Q: What surface of the target does this antibody Fv cover?

A: It covers a patch of strands, helices and loops on a DNA (cytosine-5-)-methyltransferase from Pseudomonadota, where charged and hydrophobic side chains lie side by side. All structures and outcomes here are computed, not measured.

Q: The target, possibly a single domain of the enzyme, is: MLTPQFLLPLAAKLVIDLFAGGGGASTGIEQAIGRPVDAAINHDADAIGMHEVNHPQTKHYRADIREVDPLAVTKGELVGLLHASPDCTHHSQALGGQPRNGEIRSLAWIVIRWAGKTQPDVITLENVEQMMQWSPLIAKRDPATGRAITLDRITDPATGKATFRVAEPGEVVPRGNQFLVPDPKRKGRNWRRFIQALRDLGYKV

The starting heavy chain (HC) and light chain (LC) are: VH: QVQLQESGPGLVKPSQTLSLTCSFSGFSLAKSPAMLGWIRQPSGKGLEWLAYIITIGSISYNPSLKSRLTISKDTSKNQVSLKITSVTAADTAVYFCARFTFRGIEYWGQGTLVTVSS VL: DIQMTQSTSSLSASVGDRVTITCRASQRIDKDLAWYQQKPGKAVKLLIYYASNLQSGVPSRFSGSGSGTDYTLTISSLQQEDFATYFCQQDYSEPYTFGQGTKLEIK

Predicted complex (target, then binder):
Amino acid sequence: MLTPQFLLPLAAKLVIDLFAGGGGASTGIEQAIGRPVDAAINHDADAIGMHEVNHPQTKHYRADIREVDPLAVTKGELVGLLHASPDCTHHSQALGGQPRNGEIRSLAWIVIRWAGKTQPDVITLENVEQMMQWSPLIAKRDPATGRAITLDRITDPATGKATFRVAEPGEVVPRGNQFLVPDPKRKGRNWRRFIQALRDLGYKV
Amino acid sequence: QVQLQESGPGLVKPSQTLSLTCSFSGFSLAKSPAMLGWIRQPSGKGLEWLAYIITIGSISYNPSLKSRLTISKDTSKNQVSLKITSVTAADTAVYFCARFTFRGIEYWGQGTLVTVSS
Amino acid sequence: DIQMTQSTSSLSASVGDRVTITCRASQRIDKDLAWYQQKPGKAVKLLIYYASNLQSGVPSRFSGSGSGTDYTLTISSLQQEDFATYFCQQDYSEPYTFGQGTKLEIK
């Protein structure tokens, strides 16, 4: 909840919604600050289309946020609030990798880039549970042999079901063909690195 | 309270360099990021964007004039300047300095007439 | 370069009239369009941004609308102080470009 003393600085500064959904977060922000969100950015045409219906005064950028220059959006103006809501819930597991960690890495980089270039007074993050558990990826190991599991698909001779091939003894599996999982021993390490990067930019978390 | 004031030579001979200065009040280039630039209006013609500078970032020029334009800032004097080299009669115009904001070209100077004549 | 066209260069109207000024872009500009008022001896004034957002301090009789390539500025009940030249400007891509202007004169 925003207090009246918080609202005074925001009256003269931009309010930006990264990865804007259909407008729920922007509605909450607008209710708290008493004016429209200035800019909303998302590549998803359906999300931006719904956001436009609910927030017609907001400037909408249908763009890949990784390619957007923050200073081109702000025109050099001060940012009071930068809100980001990661869209990691729609990631497909059928791609055989760790796509959620790739998206989380991209989101973290985007937030740091915007923070460095536009120096928002306040950064708010929503739906960060996956980011808090974000860890380095390591090769999955077969419990019986300790050898890496590959992305090569085979039929398990013991069960007759589809599975992934275990590397042969002495085989060096390139990282691109490793079945990757989050390192359970380093859970949250990348989240703590992200938080330290924000602190290095001068934020209190 | 944000005010912009152009200063220029009035008359410039062909082939010379036109130099313009914009002085600001109501904000400080040293303390605040800003997007500042130049727009011109030839007599009887439309407005033409020339250049901008973002004080903590980049410079951009109208591509049709880029080879002749230089925009710069002087934070100690709270000024932005524009130079146009090799001027011709086509450069005769009223020159405006402006502050660009998220909303648009929000603050304009009054304009200064520059005539290019032999 | 995106060309902005205001088809009417001059328009005469009486105080109290509803006035509409049009602007067309040579390609879609996704509402990245602003309207300006220019009067002799006065600084140019931003009226409307993002096609329809009223700038602070601008009277509510001014409004903007449009999308894609076609945009309008409307003055719902013309006042004496509203005769001026009005420009549209796209903010979609560099180089930023303006319409040629529409001079609004009192009949």

Numbering is sequential along each chain, and each variant is compared with the parent sequence, the best design so far. What does HC Pro33 to Asp do?

A: It comes out far behind in the prediction. In CDR-H1, the proline rests against target Gly76 and Leu78, whereas Asp yields no reliable model of the complex. A carboxylate may be costly beside that nonpolar spot.

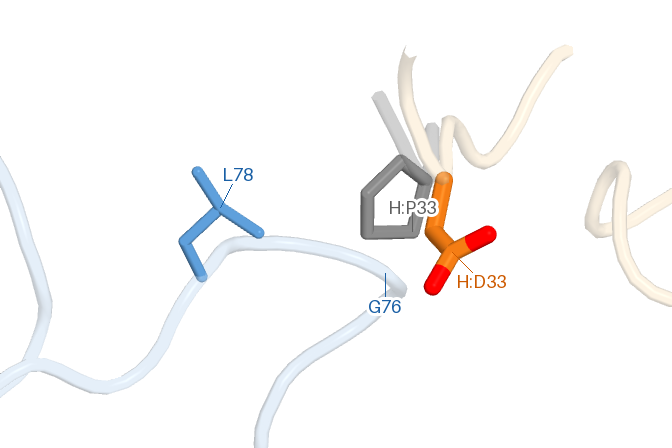
HC Pro33 to Asp, with the old side chain gray, the new one orange, and target Gly76 and Leu78 blue. Dashes in these pictures mark polar contacts in a single prediction; the description keeps to bonds found in a majority of the models.

Q: And LC Tyr50 to Asn?

A: That also falls far behind. This CDR-L2 tyrosine lies against target Thr58 and Lys59 and hydrogen-bonds to the backbone of target His60. With Asn, the binder cannot be placed with confidence, perhaps because a short, neutral amide offers nothing to replace the ring's contacts.

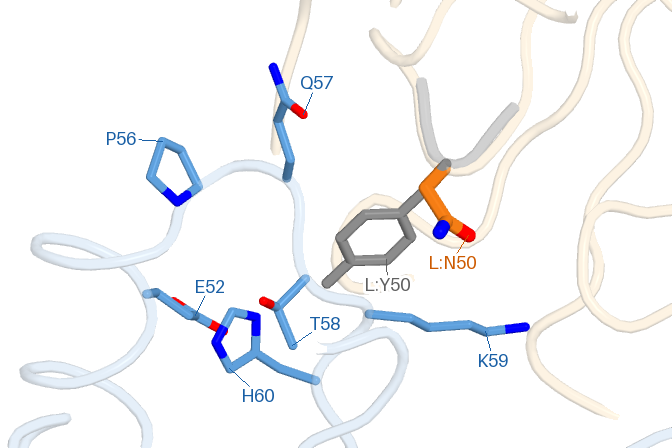
LC Tyr50 to Asn, with target Thr58, Lys59 and His60.

Q: How does HC Ser58 to Lys fare?

A: The prediction puts it ahead. The CDR-H2 serine has no consistent partner, while the longer lysine reaches target Asp69 and forms a salt bridge, the likely source of the gain. The swap joins the parent sequence.

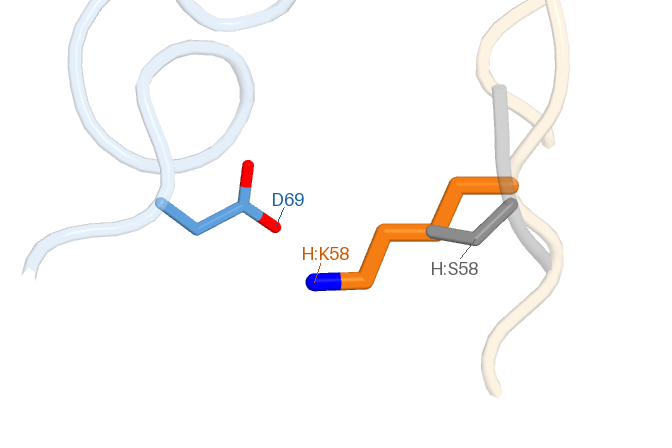
HC Ser58 to Lys, with target Asp69.

Q: What about HC Phe102 to Trp?

A: This variant comes out behind. The CDR-H3 phenylalanine nestles among target Leu14, Asp38, Ala39 and Lys59. Trp keeps those neighbours and also touches target Tyr61 and Val73, so lost contacts are not the explanation. The larger ring may fit less comfortably.

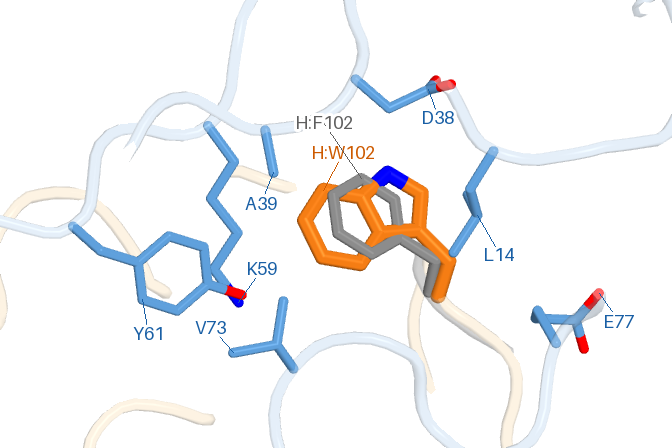
HC Phe102 to Trp, with target Leu14, Asp38, Ala39, Lys59, Tyr61 and Val73.

Q: What happens with LC Asn53 to Leu?

A: It comes out level, so Asn stays. This CDR-L2 residue touches target Gln57 and hydrogen-bonds to its backbone. Leu keeps the touch without the bond, suggesting that the bond adds little.

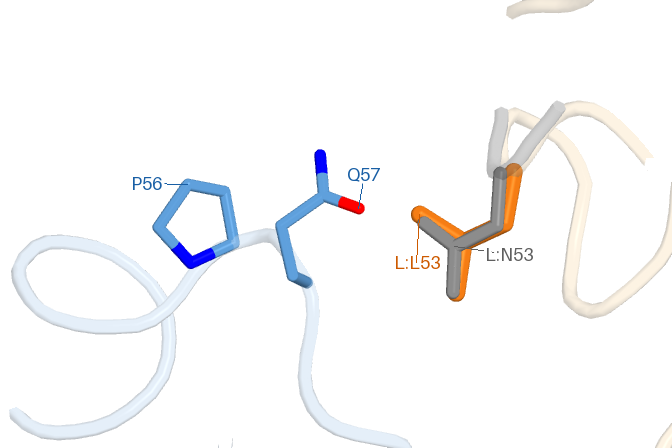
LC Asn53 to Leu, with target Pro56 and Gln57.

Q: And HC Ile56 to Leu?

A: The prediction is essentially unchanged, and Ile is retained. Either side chain leans on target Leu71 from CDR-H2, and these similarly sized hydrophobes appear interchangeable there.

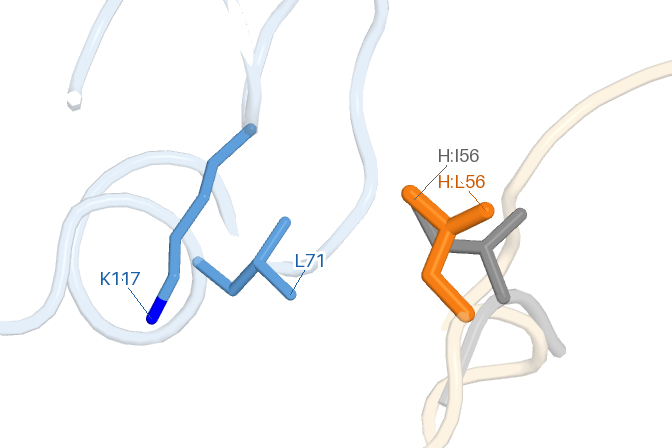
HC Ile56 to Leu, with target Leu71 and Lys117.

Q: Where does HC Phe102 to Gly land?

A: Far behind the parent sequence. Glycine has no side chain to put against target Leu14, Asp38, Ala39 and Lys59, and no dependable arrangement of the complex emerges. Filling that space seems important to anchoring the binder.

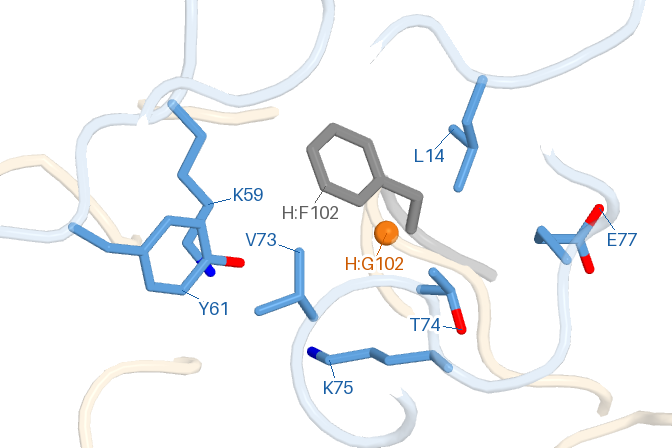
HC Phe102 to Gly, with target Leu14, Lys59, Val73 and Glu77.

Q: What comes of LC Lys31 to Arg?

A: It ties with the parent sequence and is not kept. In this background the CDR-L1 lysine has no stable target contact, and Arg merely grazes target Pro56. The charge is the same, and the interface hardly changes.

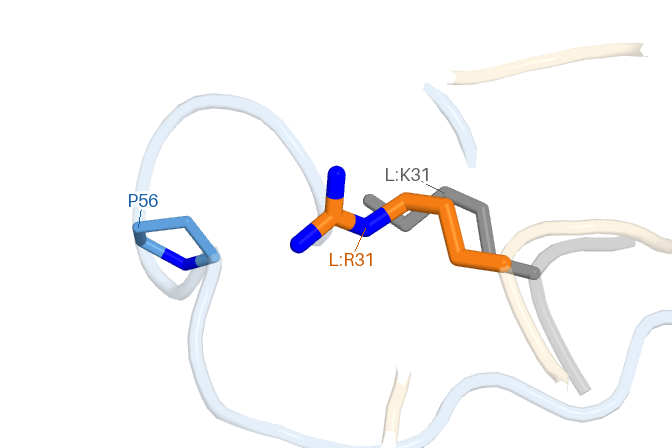
LC Lys31 to Arg, with target Pro56.

Q: How about HC Met35 to Arg?

A: It falls behind in the prediction. The CDR-H1 methionine lies against target Lys75. Arg does too, but brings a positive charge close to the lysine's own. That repulsion plausibly outweighs a salt bridge that appears between HC Arg99 and target Glu77.

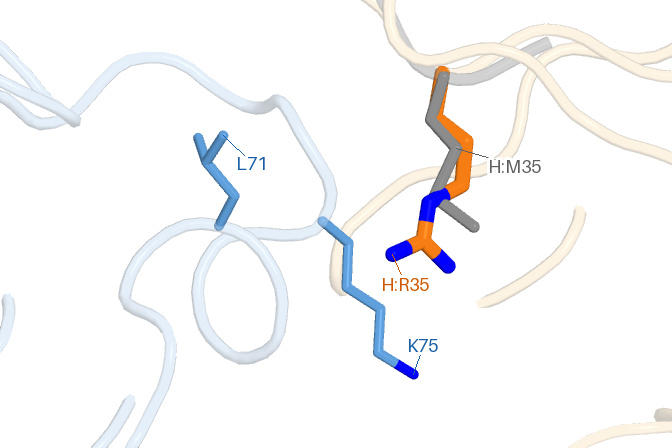
HC Met35 to Arg, with target Leu71 and Lys75.

Q: And HC Met35 to Glu?

A: That one comes out far behind. An acid might be expected to pair with target Lys75, yet the methionine's contact gives way to a complex too uncertain to interpret. Since both charges lose, the position probably prefers a neutral, hydrophobic side chain, which sheds surrounding water at less cost.

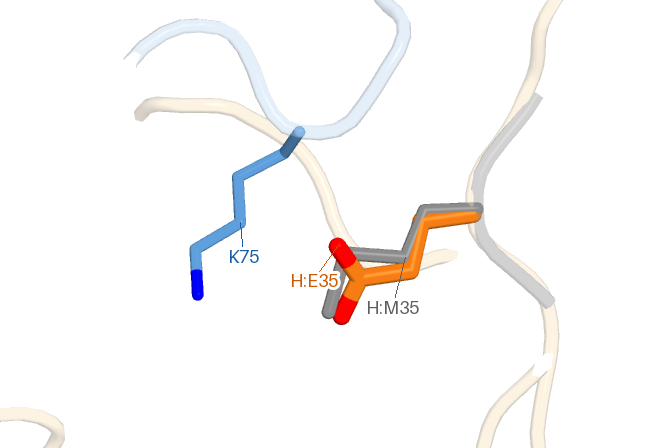
HC Met35 to Glu, with target Lys75.

Q: What does HC Phe102 to Ile give?

A: A level result, so Phe remains. Ile still touches target Leu14 and Asp38 and makes a backbone hydrogen bond to target Glu77, though it gives up the ring's contacts with target Ala39 and Lys59. Taken with Gly and Trp, this suggests that moderate hydrophobic bulk matters more than aromaticity.

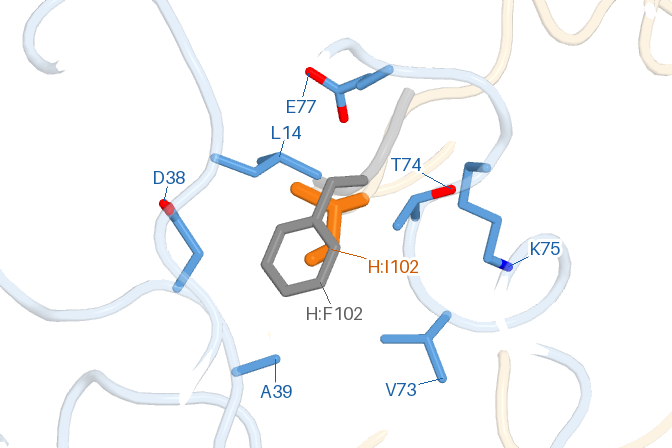
HC Phe102 to Ile, with target Leu14, Asp38, Ala39 and Glu77.

Q: How does HC Pro33 to Gln compare?

A: It comes out about even, and Pro stays. Gln only brushes target Gly76 and Gln119, in place of proline's firmer contact with target Gly76 and Leu78. Proline thus seems dispensable, and the trouble with Asp more likely lies in its charge or shape.

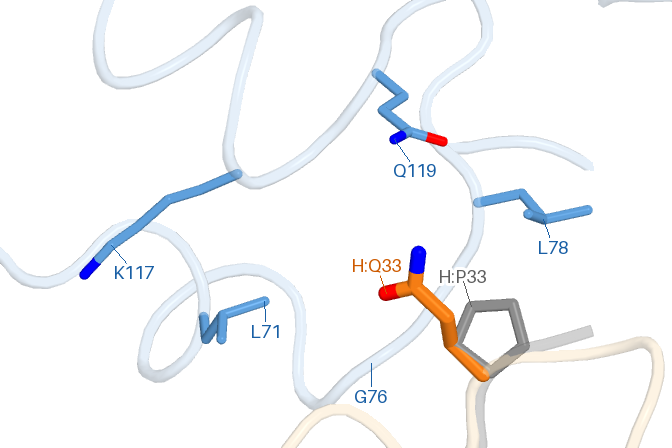
HC Pro33 to Gln, with target Gly76, Leu78 and Gln119.

Q: What about HC Thr101 to Arg?

A: It comes out ahead in the prediction and is carried forward. The CDR-H3 threonine already sits against target Glu77, and Arg preserves that contact while adding a salt bridge. The pairing apparently outweighs a new like-charge approach between HC Arg103 and target Arg35.

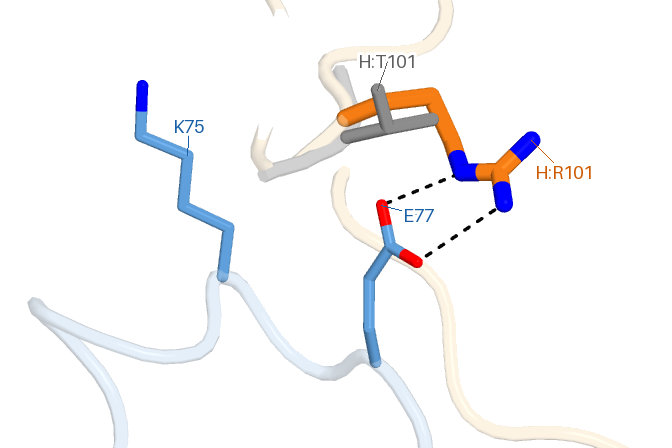
HC Thr101 to Arg, with target Lys75 and Glu77.

Q: And HC Ile105 to Leu?

A: The prediction places it behind. Neither residue makes lasting contact with the target from this CDR-H3 position. Nearby, however, HC Arg103 loses a salt bridge with target Asp38, along with its proximity to target Arg35. The swap may act indirectly by shifting the loop.

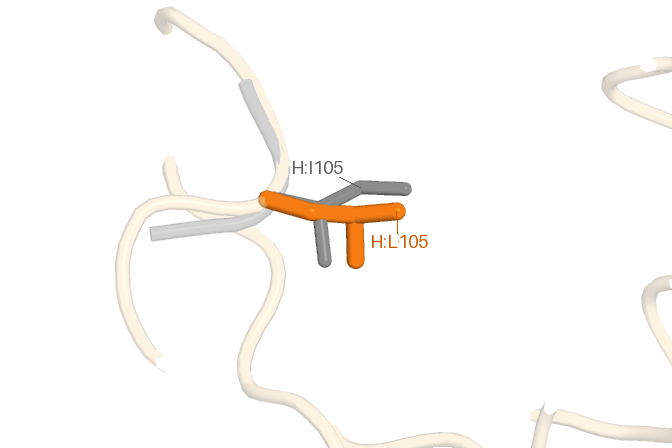
HC Ile105 to Leu, with no target residue near enough to draw.

Q: What is the result of LC Asp32 to His?

A: This variant moves ahead and becomes the parent sequence. The CDR-L1 aspartate forms a salt bridge with target Lys59, whereas His hydrogen-bonds to the backbone of target His60 and rests against target Tyr61. HC Phe102 also gains a backbone hydrogen bond to target Lys59.

Elsewhere, LC Arg28 nears the like-charged target Arg62, HC Arg103 leaves target Arg35 and Asp38, and LC Asp91 loses its salt bridge with target Lys75. A better fit along the target strand may repay the lost salt bridges, though so many shifts leave the cause uncertain.

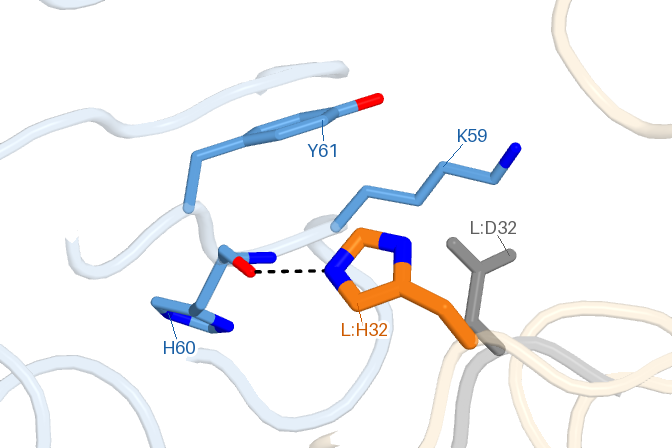
LC Asp32 to His, with target Lys59, His60 and Tyr61.

Q: How does LC Tyr96 to Arg do?

A: It drops far behind. The CDR-L3 tyrosine only skims target Lys75, but with Arg there is no trustworthy placement of the binder. Repulsion from that lysine is one possible reason, and loss of the ring's support within the antibody is another.

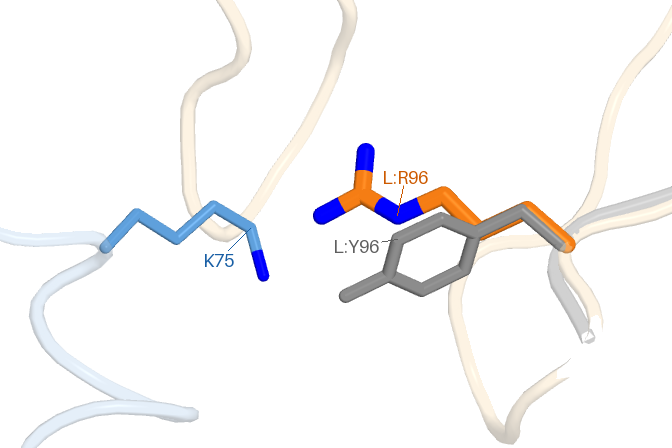
LC Tyr96 to Arg, laid onto the parent sequence's pose, with target Lys75.

Q: And LC Tyr50 to Asp?

A: It comes out level in the prediction, so Tyr is kept. Asp gives up tyrosine's contact with target Thr58 and its hydrogen bonding to target His60, but stays against target Lys59 and forms a salt bridge with it.

Meanwhile, HC Arg103 regains its salt bridge with target Asp38, HC Lys58 settles against target Asp69, LC His32 touches target Lys59, and LC Asn53 loses its hydrogen bond to target Gln57. Charge may compensate for the missing ring in a way Asn cannot, although those swaps are made in different parent sequences.

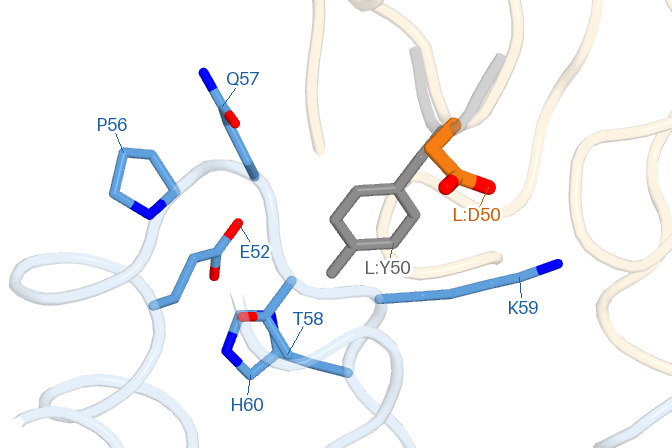
LC Tyr50 to Asp, with target Gln57, Thr58, Lys59 and His60.

Q: Which design is best overall?

A: The one combining HC Ser58 to Lys, HC Thr101 to Arg and LC Asp32 to His. It comes out far ahead of the start in the prediction, with moderate confidence in the modelled interface.

Its sequence is: VH: QVQLQESGPGLVKPSQTLSLTCSFSGFSLAKSPAMLGWIRQPSGKGLEWLAYIITIGKISYNPSLKSRLTISKDTSKNQVSLKITSVTAADTAVYFCARFRFRGIEYWGQGTLVTVSS VL: DIQMTQSTSSLSASVGDRVTITCRASQRIDKHLAWYQQKPGKAVKLLIYYASNLQSGVPSRFSGSGSGTDYTLTISSLQQEDFATYFCQQDYSEPYTFGQGTKLEIK

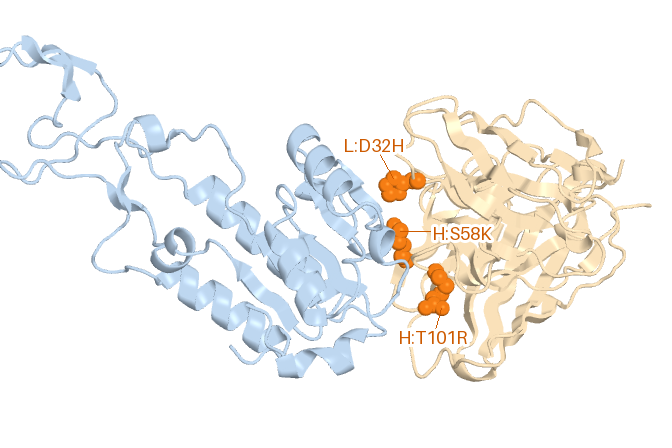
The whole final complex, with the target pale blue, the binder pale orange, and side chains that differ from the start as orange spheres.

Q: What does this target want from a binder?

A: The predictions favor a medium-to-large hydrophobe, Phe or Ile, at HC 102 against target Leu14 and Asp38, and long positive side chains at HC 58 and HC 101 to reach target Asp69 and Glu77. Along the target strand from Lys59 to Tyr61, they favor His at LC 32 and either Tyr or, in the final background, Asp at LC 50. Beside target Lys75, they favor keeping HC Met35 and LC Tyr96.

They tolerate Gln at HC 33, Leu at HC 56 or LC 53, and Arg at LC 31, without gain. They disfavor Gly or Trp at HC 102, Asn at LC 50, Asp at HC 33, either charge at HC 35, Arg at LC 96, and even the conservative Leu at HC 105. Added charge fares best where it reaches an acidic target loop residue without sacrificing existing packing.